# Binder variants against a GIY-YIG nuclease family protein from Bosea

Target, GIY-YIG nuclease family protein (Bosea): MNVFDPTAPVAPTTLHVCTVPGLPASMRIVTTPTSTLAIGAAPWRHARRLAALPAFSGACLYILTGTEARIGKTTGLAARLRDHRRAMPMSRIDQVFVIASSGFGSDTITALEAILTQAARKAGVMPVVGAPLRVPPLDPARDRHLLHWLGEMPPLLLGAGCTLFDADFASAAERMADAATPPEERPATIGSGAIRQGWDESFPNDLLRSPATAHFVLERGGLRAQASVSGPWTVLRAGSLLTGSTETSDQIGVSRKRARLRERGLLEPAGSFQRLTRDIAVPSLTNGARLASGTNAPSTVWRAL

Starting binder, the first reference: MKVTLDDVRKESREKTGDNFKVISESLHEIKNSKGNKYLLLIEIGKYKDEPDIERVFLTFNPIPK

Backbone model:
């Protein structure tokens, strides 16, 4: 019996992504109203902060991804992650994911570790380290809660940014992660592994930053656009004006994005301008300004409201 | 046949309730390894009785082939 099929179609579902005060912008907890599961995710440099959350103080599963993956179980997450940090080269781990539920016990996490490890190896997204684990025989009547949790995991894992179980989702999740992190906050000046792999003891104030909605306006020669930044998301607001179809564009990518928006009914003519008919996500305030103005405008053209 | 932003908004409201006030939203298209496509709606907002708490909801809605 295949008790976990991460490639199955995702049924319609709604997930809650927690960006509560005290968490860095890249840290998140994903839940859904109909489940007791919680999935936490963070860059490896924030693993200690993630492990300190009350939701993960008991029996849980963890997933480390990077150049290779490791799936494990624990009842003491903070100590376990410190052991892995000590034992593994810093360049091997990018992200940590933690899966927990108030109903988890030792037998449950042992079974889940084996089931998820087998599924991750089958998906082949990256090498999964460790000895082969025997998936226990499951009884549908006795193991009903376990089977129910397994059915709930695929959308929660994707919402947390874990694509270890589906190769095509890996490409989509990278785009979503990039959209959630402003370009100026990415570690652009060093190799991607160096910051992602270490404990960041020098990063104290970001852990205390509260997510809040910040509003911005861009006004230029009759052009008016509005944007919102809230936690990991930058949104160009409906009603924003973009330069018209006759403007000179310095960037072919902006023209292609505008064409795709028009094809989807998200831009409509508005005199010499175009009007955005719906809110859209953009990777950053800079990308929003470039899309609205059709020029290589910097993020400083936005005025905070 | 297309799934629209309004279809995904309706799915979200059915799960989150009518008292959730959306502050901002964004729409993404994603595909699984079997070629099934979904719209992903990201919403940032607040419940009226929780004015100090911003919440983020992600809604997946299948797109027919």
């Amino acid at each position: 019996m295949n008790v976990f099929d991460p490639t199955a179609p995702v049924a319609p579902t709604t997930l809650h992504v927690c960006t509560v005060p005290g968490l860095p912008a890249s840290m998140r907890i994903v839940t859904t109203p109909t489940s007791t599961l919680a999935i936490g995710a963070a860059p490896w440099r924030h693993a200690r902060r993630l492990a300190a959350l009350p939701a993960f103080s008991g029996a849980c599963l963890y997933i480390l991804t990077g150049t290779e993956a490791r799936i494990g179980k624990t009842t003491g997450l903070a100590a376990r992650l410190r052991d892995h940090r000590r034992a593994m080269p810093m360049s091997r781990i990018d992200q940590v994911f933690v899966i927990a539920s108030s109903g988890f016990g030792s037998d449950t996490i042992t079974a889940l570790e084996a089931i998820l490890t087998q599924a991750a190896r089958k998906a082949g997204v990256m090498p999964v380290v460790g000895a082969p684990l025997r998936v226990p025989p499951l009884d549908p009547a006795r193991d009903r809660h376990l089977l129910h949790w397994l059915g709930e995991m695929p959308p929660l894992l994707l919402g947390a940014g874990c694509t270890l179980f589906d190769a095509d989702f890996a490409s989509a999740a990278e785009r979503m992660a990039d959209a959630a992190t402003p370009p100026e906050e990415r570690p652009a000046t060093i190799g991607s592994g160096a910051i992602r792999q270490g404990w960041d003891e020098s990063f104290p104030n970001d852990l205390l930053r509260s997510p809040a909605t910040a509003h911005f306006v861009l006004e230029r020669g009759g052009l008016r656009a509005q944007a919102s930044v809230s936690g990991p998301w930058t949104v160009l607001r409906a009603g924003s004006l973009l330069t018209g179809s006759t403007e000179t564009s310095d960037q072919i990518g902006v023209s292609r994005k505008r064409a795709r928006l028009r094809e989807r009914g998200l831009l409509e003519p508005a005199g010499s301008f175009q009007r955005l008919t719906r809110d859209i996500a953009v990777p950053s305030l800079t990308n929003g300004a470039r899309l609205a103005s059709g020029t290589n405008a910097p993020s400083t053209v936005w005025r905070a409201l | 046949m297309k799934v629209t932003l309004d279809d995904v908004r309706k799915e979200s409201r059915e799960k989150t309730g009518d008292n959730f006030k959306v502050i901002s939203e964004s729409l993404h298209e994603i595909k699984n390894s079997k070629g099934n496509k979904y719209l992903l709606l990201i919403e940032i907002g607040k419940y009226k009785d929780e004015p100090d708490i911003e919440r983020v909801f992600l809604t997946f809605n299948p797109i027919p082939k």

The structures are models, and whether a mutation strengthens, weakens or preserves binding is likewise a computed judgement, not a measurement.

## 1. p.Asn36Thr

Entry for p.Asn36Thr; relative to the reference, binding is predicted to deteriorate by a large margin. Residue 36 of the binder sits in its second strand, where Asn36 only grazes the target's Pro9. With threonine there, the model no longer settles on a bound arrangement it can trust, so no new contacts can be read. Threonine is smaller and lacks the amide group, but so slight an original contact does not explain so large a drop. The reference stays as it was.

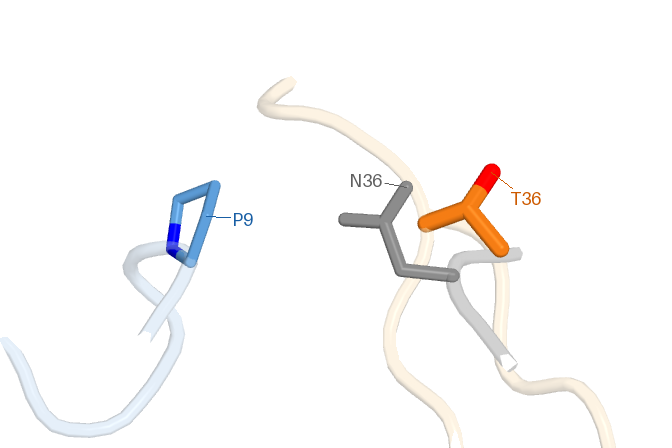
Close-up of p.Asn36Thr, with the old side chain in gray, the new one in orange and the target's Pro9 in blue. Throughout, dashed lines are the polar contacts of just the one model drawn; a bond that most other predictions lack is treated as absent in the text.

## 2. p.Thr59Tyr

Here's what p.Thr59Tyr is predicted to do to this binder: it lowers affinity, and by a lot. Thr59 lies in the binder's third strand and hydrogen-bonds to the target's Thr14. The tyrosine variant gives no reliable bound model, so the fate of that bond is unknown. Tyrosine is much larger than threonine, and crowding against the target is a likely reason. The reference is kept.

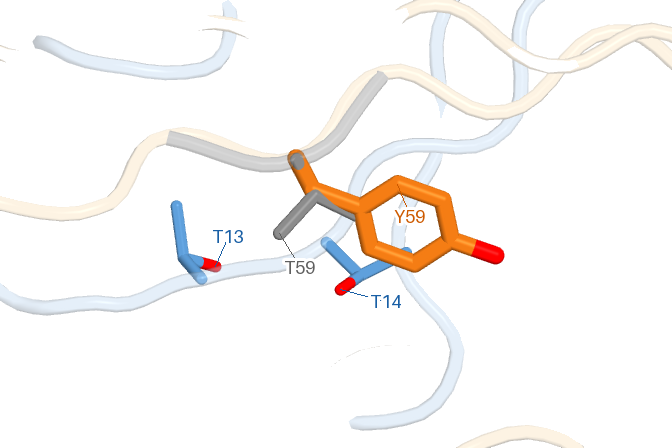
Close-up of p.Thr59Tyr, the variant laid onto the earlier design's pose, with the target's Thr13 and Thr14.

## 3. p.Glu11Lys

What p.Glu11Lys does, basically, is reduce predicted binding. Residue 11 is in the binder's first helix, and in the reference Glu11 rests against the target's Pro12. No dependable pose emerges for the lysine variant, so its contacts remain unknown. The mutation turns a negative charge into a positive one, which may be unwelcome on a helix that faces a region of the target containing Arg256 and Lys257. The reference does not change.

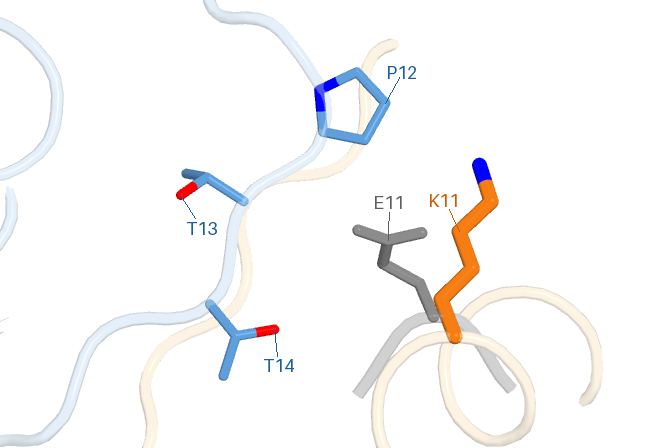
Close-up of p.Glu11Lys, the variant laid onto the earlier design's pose, with the target's Pro12, Thr13 and Thr14.

## 4. p.Asn32His

The p.Asn32His variant is built from the same reference. Toward the target, it is predicted to be the weaker binder. Asn32 sits in the binder's first strand and packs against the target's Phe169. Histidine brings a ring in place of a small amide, but the model cannot place this variant with confidence, and the single contact seen beforehand does not explain the loss. The reference carries on unaltered.

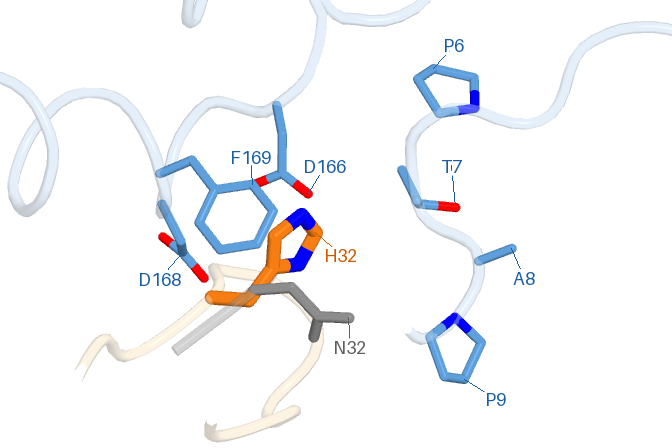
Close-up of p.Asn32His, the variant laid onto the earlier design's pose, with the target's Pro6, Thr7, Ala8, Pro9, Asp166, Asp168 and Phe169.

## 5. p.Asn36Arg

Entry for p.Asn36Arg; relative to the reference, binding is predicted to persist essentially unchanged. This is the second-strand position of the first variant, where asparagine barely meets the target's Pro9. Arginine packs properly on that proline, but the whole binder shifts. Elsewhere, the binder's Lys34 loses its hydrogen bond to the target's Thr7, and its Phe60 no longer packs on the target's Val10 and Thr13. The longer side chain's gain probably offsets these losses. With no predicted advantage, the mutation is not carried forward.

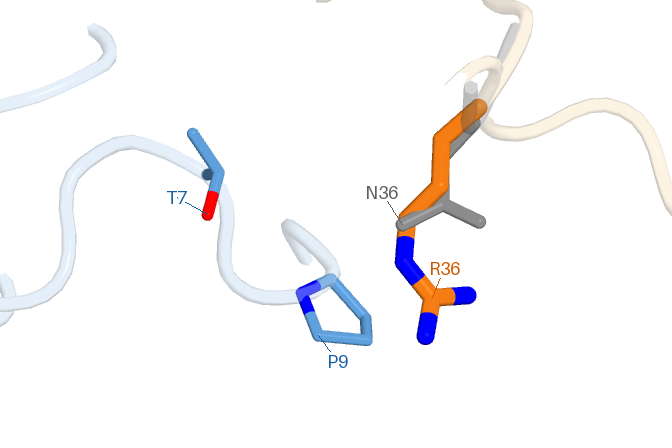
Close-up of p.Asn36Arg, the old binder laid onto the new pose, with the target's Thr7 and Pro9.

## 6. p.Lys15Thr

Here's what p.Lys15Thr is predicted to do to this binder: it raises affinity, and by a large margin. Residue 15 is in the first helix, where Lys15 packs on the target's Thr14. Thr15 keeps that contact, adds packing on the target's Pro33, and its backbone hydrogen-bonds to the target's Lys257. The binder's Phe57 also gains the target's Pro283.

There are costs: the binder's Leu58 leaves the target's Leu15, and its Phe60 leaves Val10 and Thr13. A likely reason for the net gain is that a short, uncharged side chain fits more easily than lysine beside the target's own Lys257. The variant with Thr15 becomes the reference.

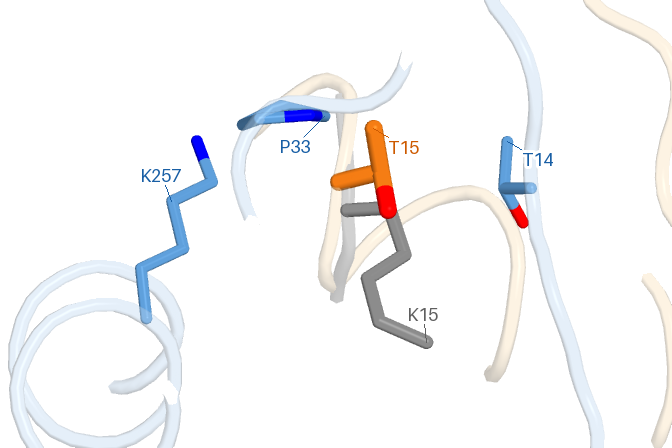
Close-up of p.Lys15Thr, the old binder laid onto the new pose, with the target's Thr14, Pro33 and Lys257.

## 7. p.Asn32Arg

What p.Asn32Arg does, basically, is leave predicted binding as it was. In the current reference, first-strand Asn32 uses its side chain to hydrogen-bond to the backbone of the target's Thr7, and it packs on Thr7 and Phe169. Arg32 keeps the Thr7 packing and forms a salt bridge with the target's Asp166, but gives up the hydrogen bond and Phe169.

Its neighbor Ser33 moves its hydrogen bonds from the target's Asp166 to Asp168, and the binder's Asn36 loses a side-chain bond to the Thr7 backbone. The new charge pair probably compensates for what is lost. The reference keeps Asn32.

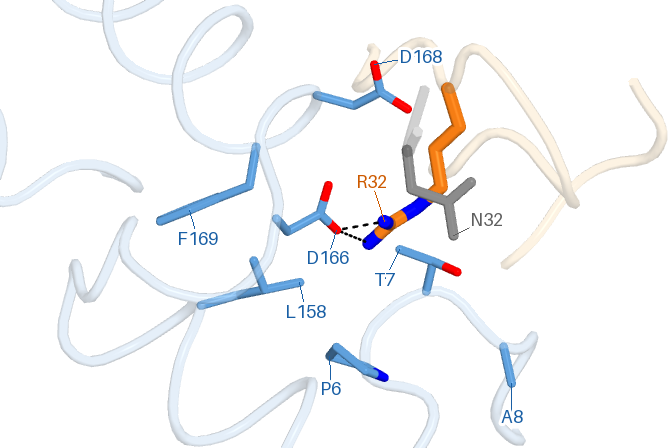
Close-up of p.Asn32Arg, with the target's Pro6, Thr7, Ala8, Leu158, Asp166, Asp168 and Phe169.

## 8. p.Pro62Glu

The p.Pro62Glu variant is built from the Thr15 reference. Toward the target, it is predicted to be the weaker binder. Pro62 lies at the end of the third strand and packs on the target's Pro12. Glu62 packs on the target's Pro9 instead, and the binder's Tyr38 loses its contact with the target's Phe169. A charged side chain probably gains little from a proline surface that offers it no opposite charge. Pro62 stays in the reference.

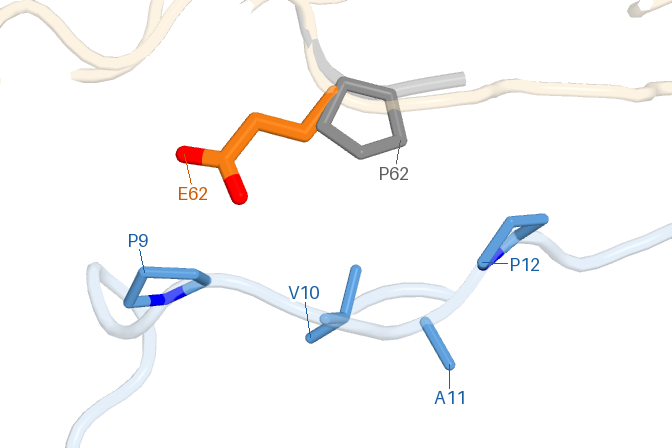
Close-up of p.Pro62Glu, with the target's Pro9, Val10, Ala11 and Pro12.

## 9. p.Asn61Leu

Entry for p.Asn61Leu; relative to the reference, binding is predicted to improve. Residue 61 is in the third strand, and both the old asparagine and the new leucine pack on the target's Pro12. The one recorded loss is elsewhere: the binder's Arg55 drops a hydrogen bond to the target's His16. The partner at position 61 is the same, so the gain plausibly comes from the character of the contact, since leucine is greasier than asparagine and better matched to proline. The reference now carries both Thr15 and Leu61.

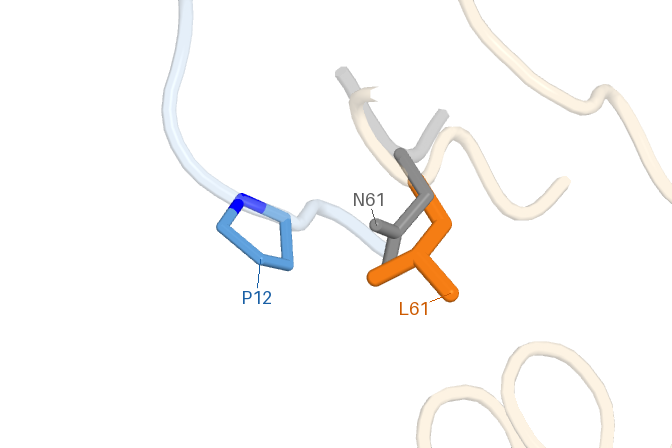
Close-up of p.Asn61Leu, with the target's Pro12.

## 10. p.Arg55His

Here's what p.Arg55His is predicted to do to this binder: it keeps affinity about the same. Arg55, in the third strand, packs on the target's His16, and its side chain hydrogen-bonds to the backbone of the target's Pro283. His55 still packs on His16 and now hydrogen-bonds to it, while the link to Pro283 disappears. One polar contact appears to stand in for the other. Arg55 remains in the reference.

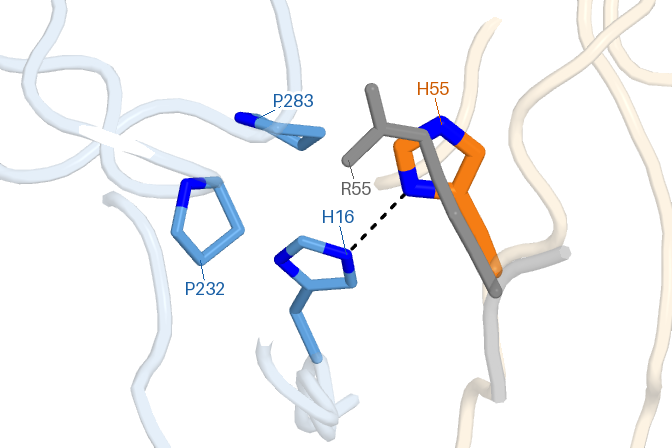
Close-up of p.Arg55His, with the target's His16, Pro232 and Pro283.

## 11. p.His28Tyr

What p.His28Tyr does, basically, is leave predicted binding about where it was. His28 belongs to the first strand and packs on the target's Arg175. Tyr28 packs on the target's Met176 instead. Both are aromatic side chains that find one neighbor on the same helix of the target, which may be why the exchange comes out even. The reference retains His28.

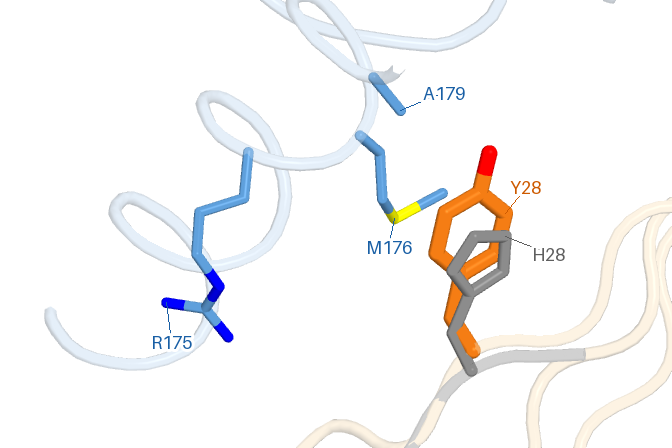
Close-up of p.His28Tyr, with the target's Arg175, Met176 and Ala179.

## 12. p.Glu14Gln

The p.Glu14Gln variant is built from the Thr15, Leu61 reference. Toward the target, it is predicted to be the weaker binder. Glu14, in the first helix, packs on the target's Arg256. Gln14 is nearly the same size but only skims the target's Ile252, Arg256 and Lys257.

Farther away, the binder's Ser33 trades its packing on the target's Asp168 for a side-chain hydrogen bond to that residue's backbone, and the binder's Tyr47 loses the target's Ser284. The likely cost is the missing negative charge, which suits a neighborhood of arginine and lysine. Glu14 stays.

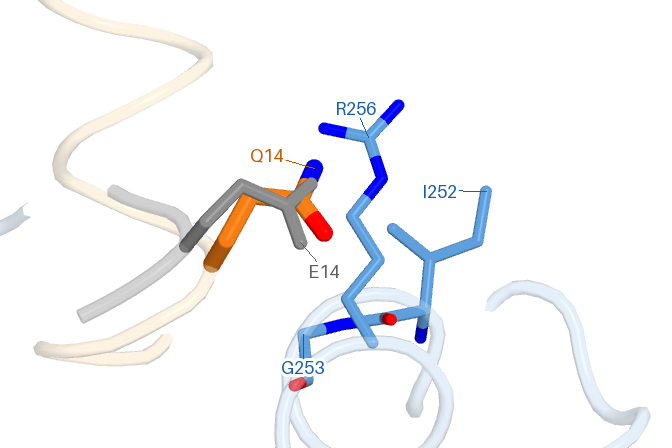
Close-up of p.Glu14Gln, with the target's Ile252, Gly253 and Arg256.

## 13. p.Phe57Trp

Entry for p.Phe57Trp; relative to the reference, binding is predicted to deteriorate. Phe57 sits in the third strand and packs on the target's Thr14, His16 and Pro283. Trp57 keeps all three and adds the target's Leu15 and Pro33, while the binder's Arg55 gains a hydrogen bond to the target's His16. On contacts alone this looks like an advance, so they do not explain the decline. Tryptophan's extra bulk may strain the fit, but the model does not show that directly. Phe57 is retained.

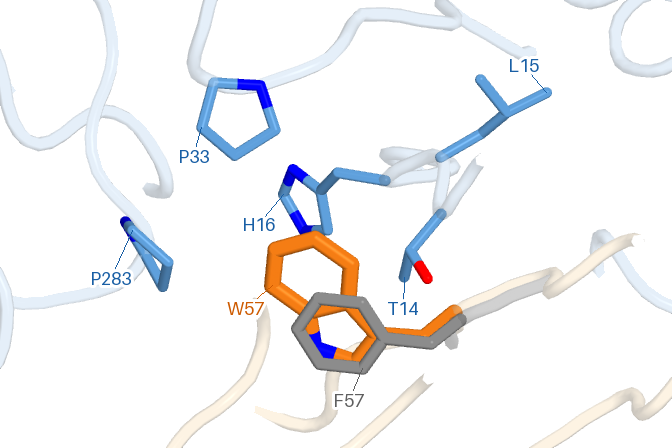
Close-up of p.Phe57Trp, with the target's Thr14, Leu15, His16, Pro33 and Pro283.

## 14. p.Asn32Val

Here's what p.Asn32Val is predicted to do to this binder: it lowers affinity, and by a large margin. First-strand Asn32 hydrogen-bonds through its side chain to the backbone of the target's Thr7 and packs on Phe169. Val32 keeps only the Phe169 contact.

Nearby, the binder's Ile30 moves from the target's Phe169 to Met176, Ser33 swaps Asp168 for Thr7, and Lys34 gains a salt bridge with the target's Asp5. The binder's Phe60 loses the target's Pro155. Valine's side chain cannot form hydrogen bonds, which probably contributes to the drop. Asn32 stays in the reference.

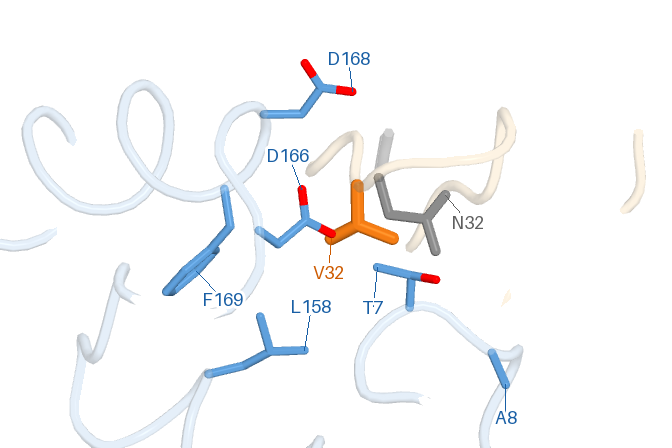
Close-up of p.Asn32Val, with the target's Thr7, Ala8, Leu158, Asp166, Asp168 and Phe169.

## 15. p.Arg55Thr

What p.Arg55Thr does, basically, is reduce predicted binding severely. Third-strand Arg55 packs on the target's His16 and hydrogen-bonds to the backbone of Pro283. Thr55 still touches His16 but makes no hydrogen bond to the target. The binder's Ser33 also loses its packing on the target's Asp168, and its Tyr47 loses Ser284. Threonine is probably too short to replace the polar contact, whereas histidine at this position finds another one. Arg55 is kept.

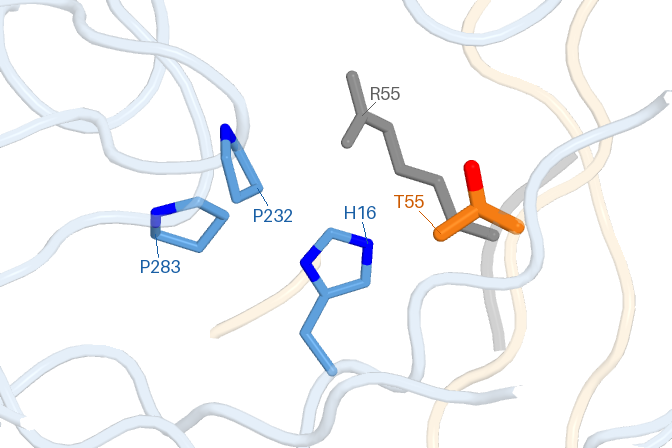
Close-up of p.Arg55Thr, with the target's His16, Pro232 and Pro283.

## 16. p.Thr59Tyr, in the Thr15, Leu61 reference

The p.Thr59Tyr variant is built again, now from the Thr15, Leu61 reference. Toward the target, it is predicted to be much the weaker binder. This time its contacts can be read: Tyr59 packs on the target's Thr14 but loses the hydrogen bond that Thr59 makes there.

The binder's Ser33 gains a side-chain bond to the backbone of the target's Asp168, Arg55 gains one to His16, and Leu58 packs on Leu15. Against that, the first helix loses ground: Glu11 leaves the target's Pro12, and Thr15 loses both Pro33 and its backbone bond to Lys257. The bulky ring may be holding the helix off the target. Thr59 stays.

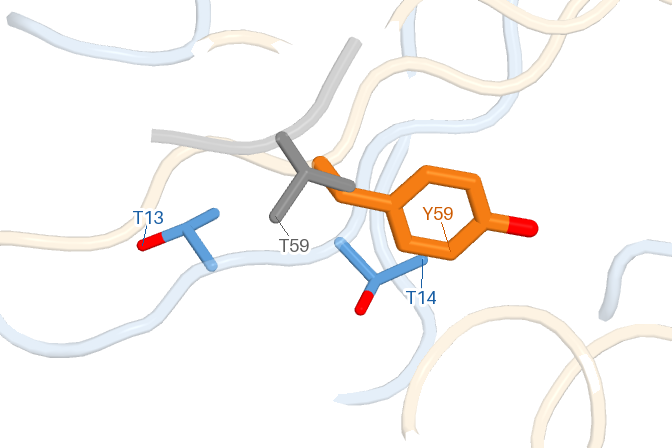
Close-up of p.Thr59Tyr in the Thr15, Leu61 reference, with the target's Thr13 and Thr14.

## 17. p.Asp18Gln

Entry for p.Asp18Gln; relative to the reference, binding is predicted to deteriorate. Asp18 lies in the loop after the first helix, where it packs on the target's Ile252 and forms a salt bridge with Arg290. Gln18 keeps no lasting contact with the target. The binder's Lys34 gains a salt bridge with the target's Asp5, evidently not enough to compensate. Glutamine carries no charge to pair with Arg290, which probably accounts for much of the loss. Asp18 remains.

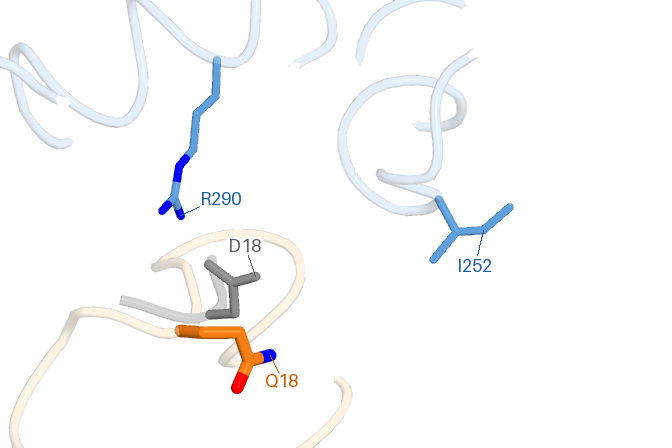
Close-up of p.Asp18Gln, with the target's Ile252 and Arg290.

## Final reference

The best design overall is the starting binder with p.Lys15Thr + p.Asn61Leu, predicted to bind far better than the start.

Final binder: MKVTLDDVRKESRETTGDNFKVISESLHEIKNSKGNKYLLLIEIGKYKDEPDIERVFLTFLPIPK

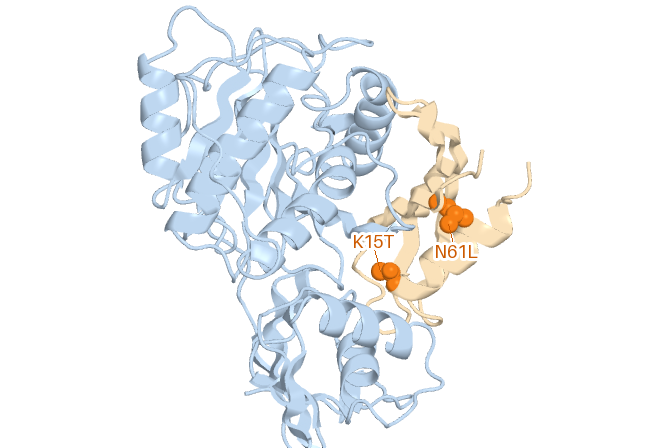
The whole final complex, with the target in pale blue, the binder in pale orange and the side chains that differ from the start as orange spheres.

## What this target wants from a binder

The predictions favor a first helix that is acidic where it meets the target's basic residues. Glu14 beside Arg256 and Asp18 paired with Arg290 both do better than neutral glutamine. Glu11 is preferred over lysine, though the reason is less certain. Between them, position 15 favors a small, uncharged threonine over lysine.

The third strand favors close fit. Position 59 wants a small side chain that can hydrogen-bond to the target's Thr14, and tyrosine fares badly there in both backgrounds. Position 57 favors phenylalanine over tryptophan, even though tryptophan makes more contacts. Position 55 needs a side chain that can reach a polar partner: arginine and histidine are predicted to be equivalent, while threonine falls well short. At the strand's end, the target's prolines favor nonpolar company, with leucine at 61 and proline rather than glutamate at 62.

On the first strand, position 32 favors a polar side chain with a partner on the target. Asparagine and arginine both serve, and valine does not. Polarity alone is no guarantee, since histidine also loses. Position 28 tolerates either histidine or tyrosine. On the second strand, position 36 accepts asparagine or arginine but not threonine, for reasons the contacts leave open.

The predictions advise against removing acidic groups near the target's arginines, placing unpaired charge on its prolines, and adding bulk where the third strand already fits closely.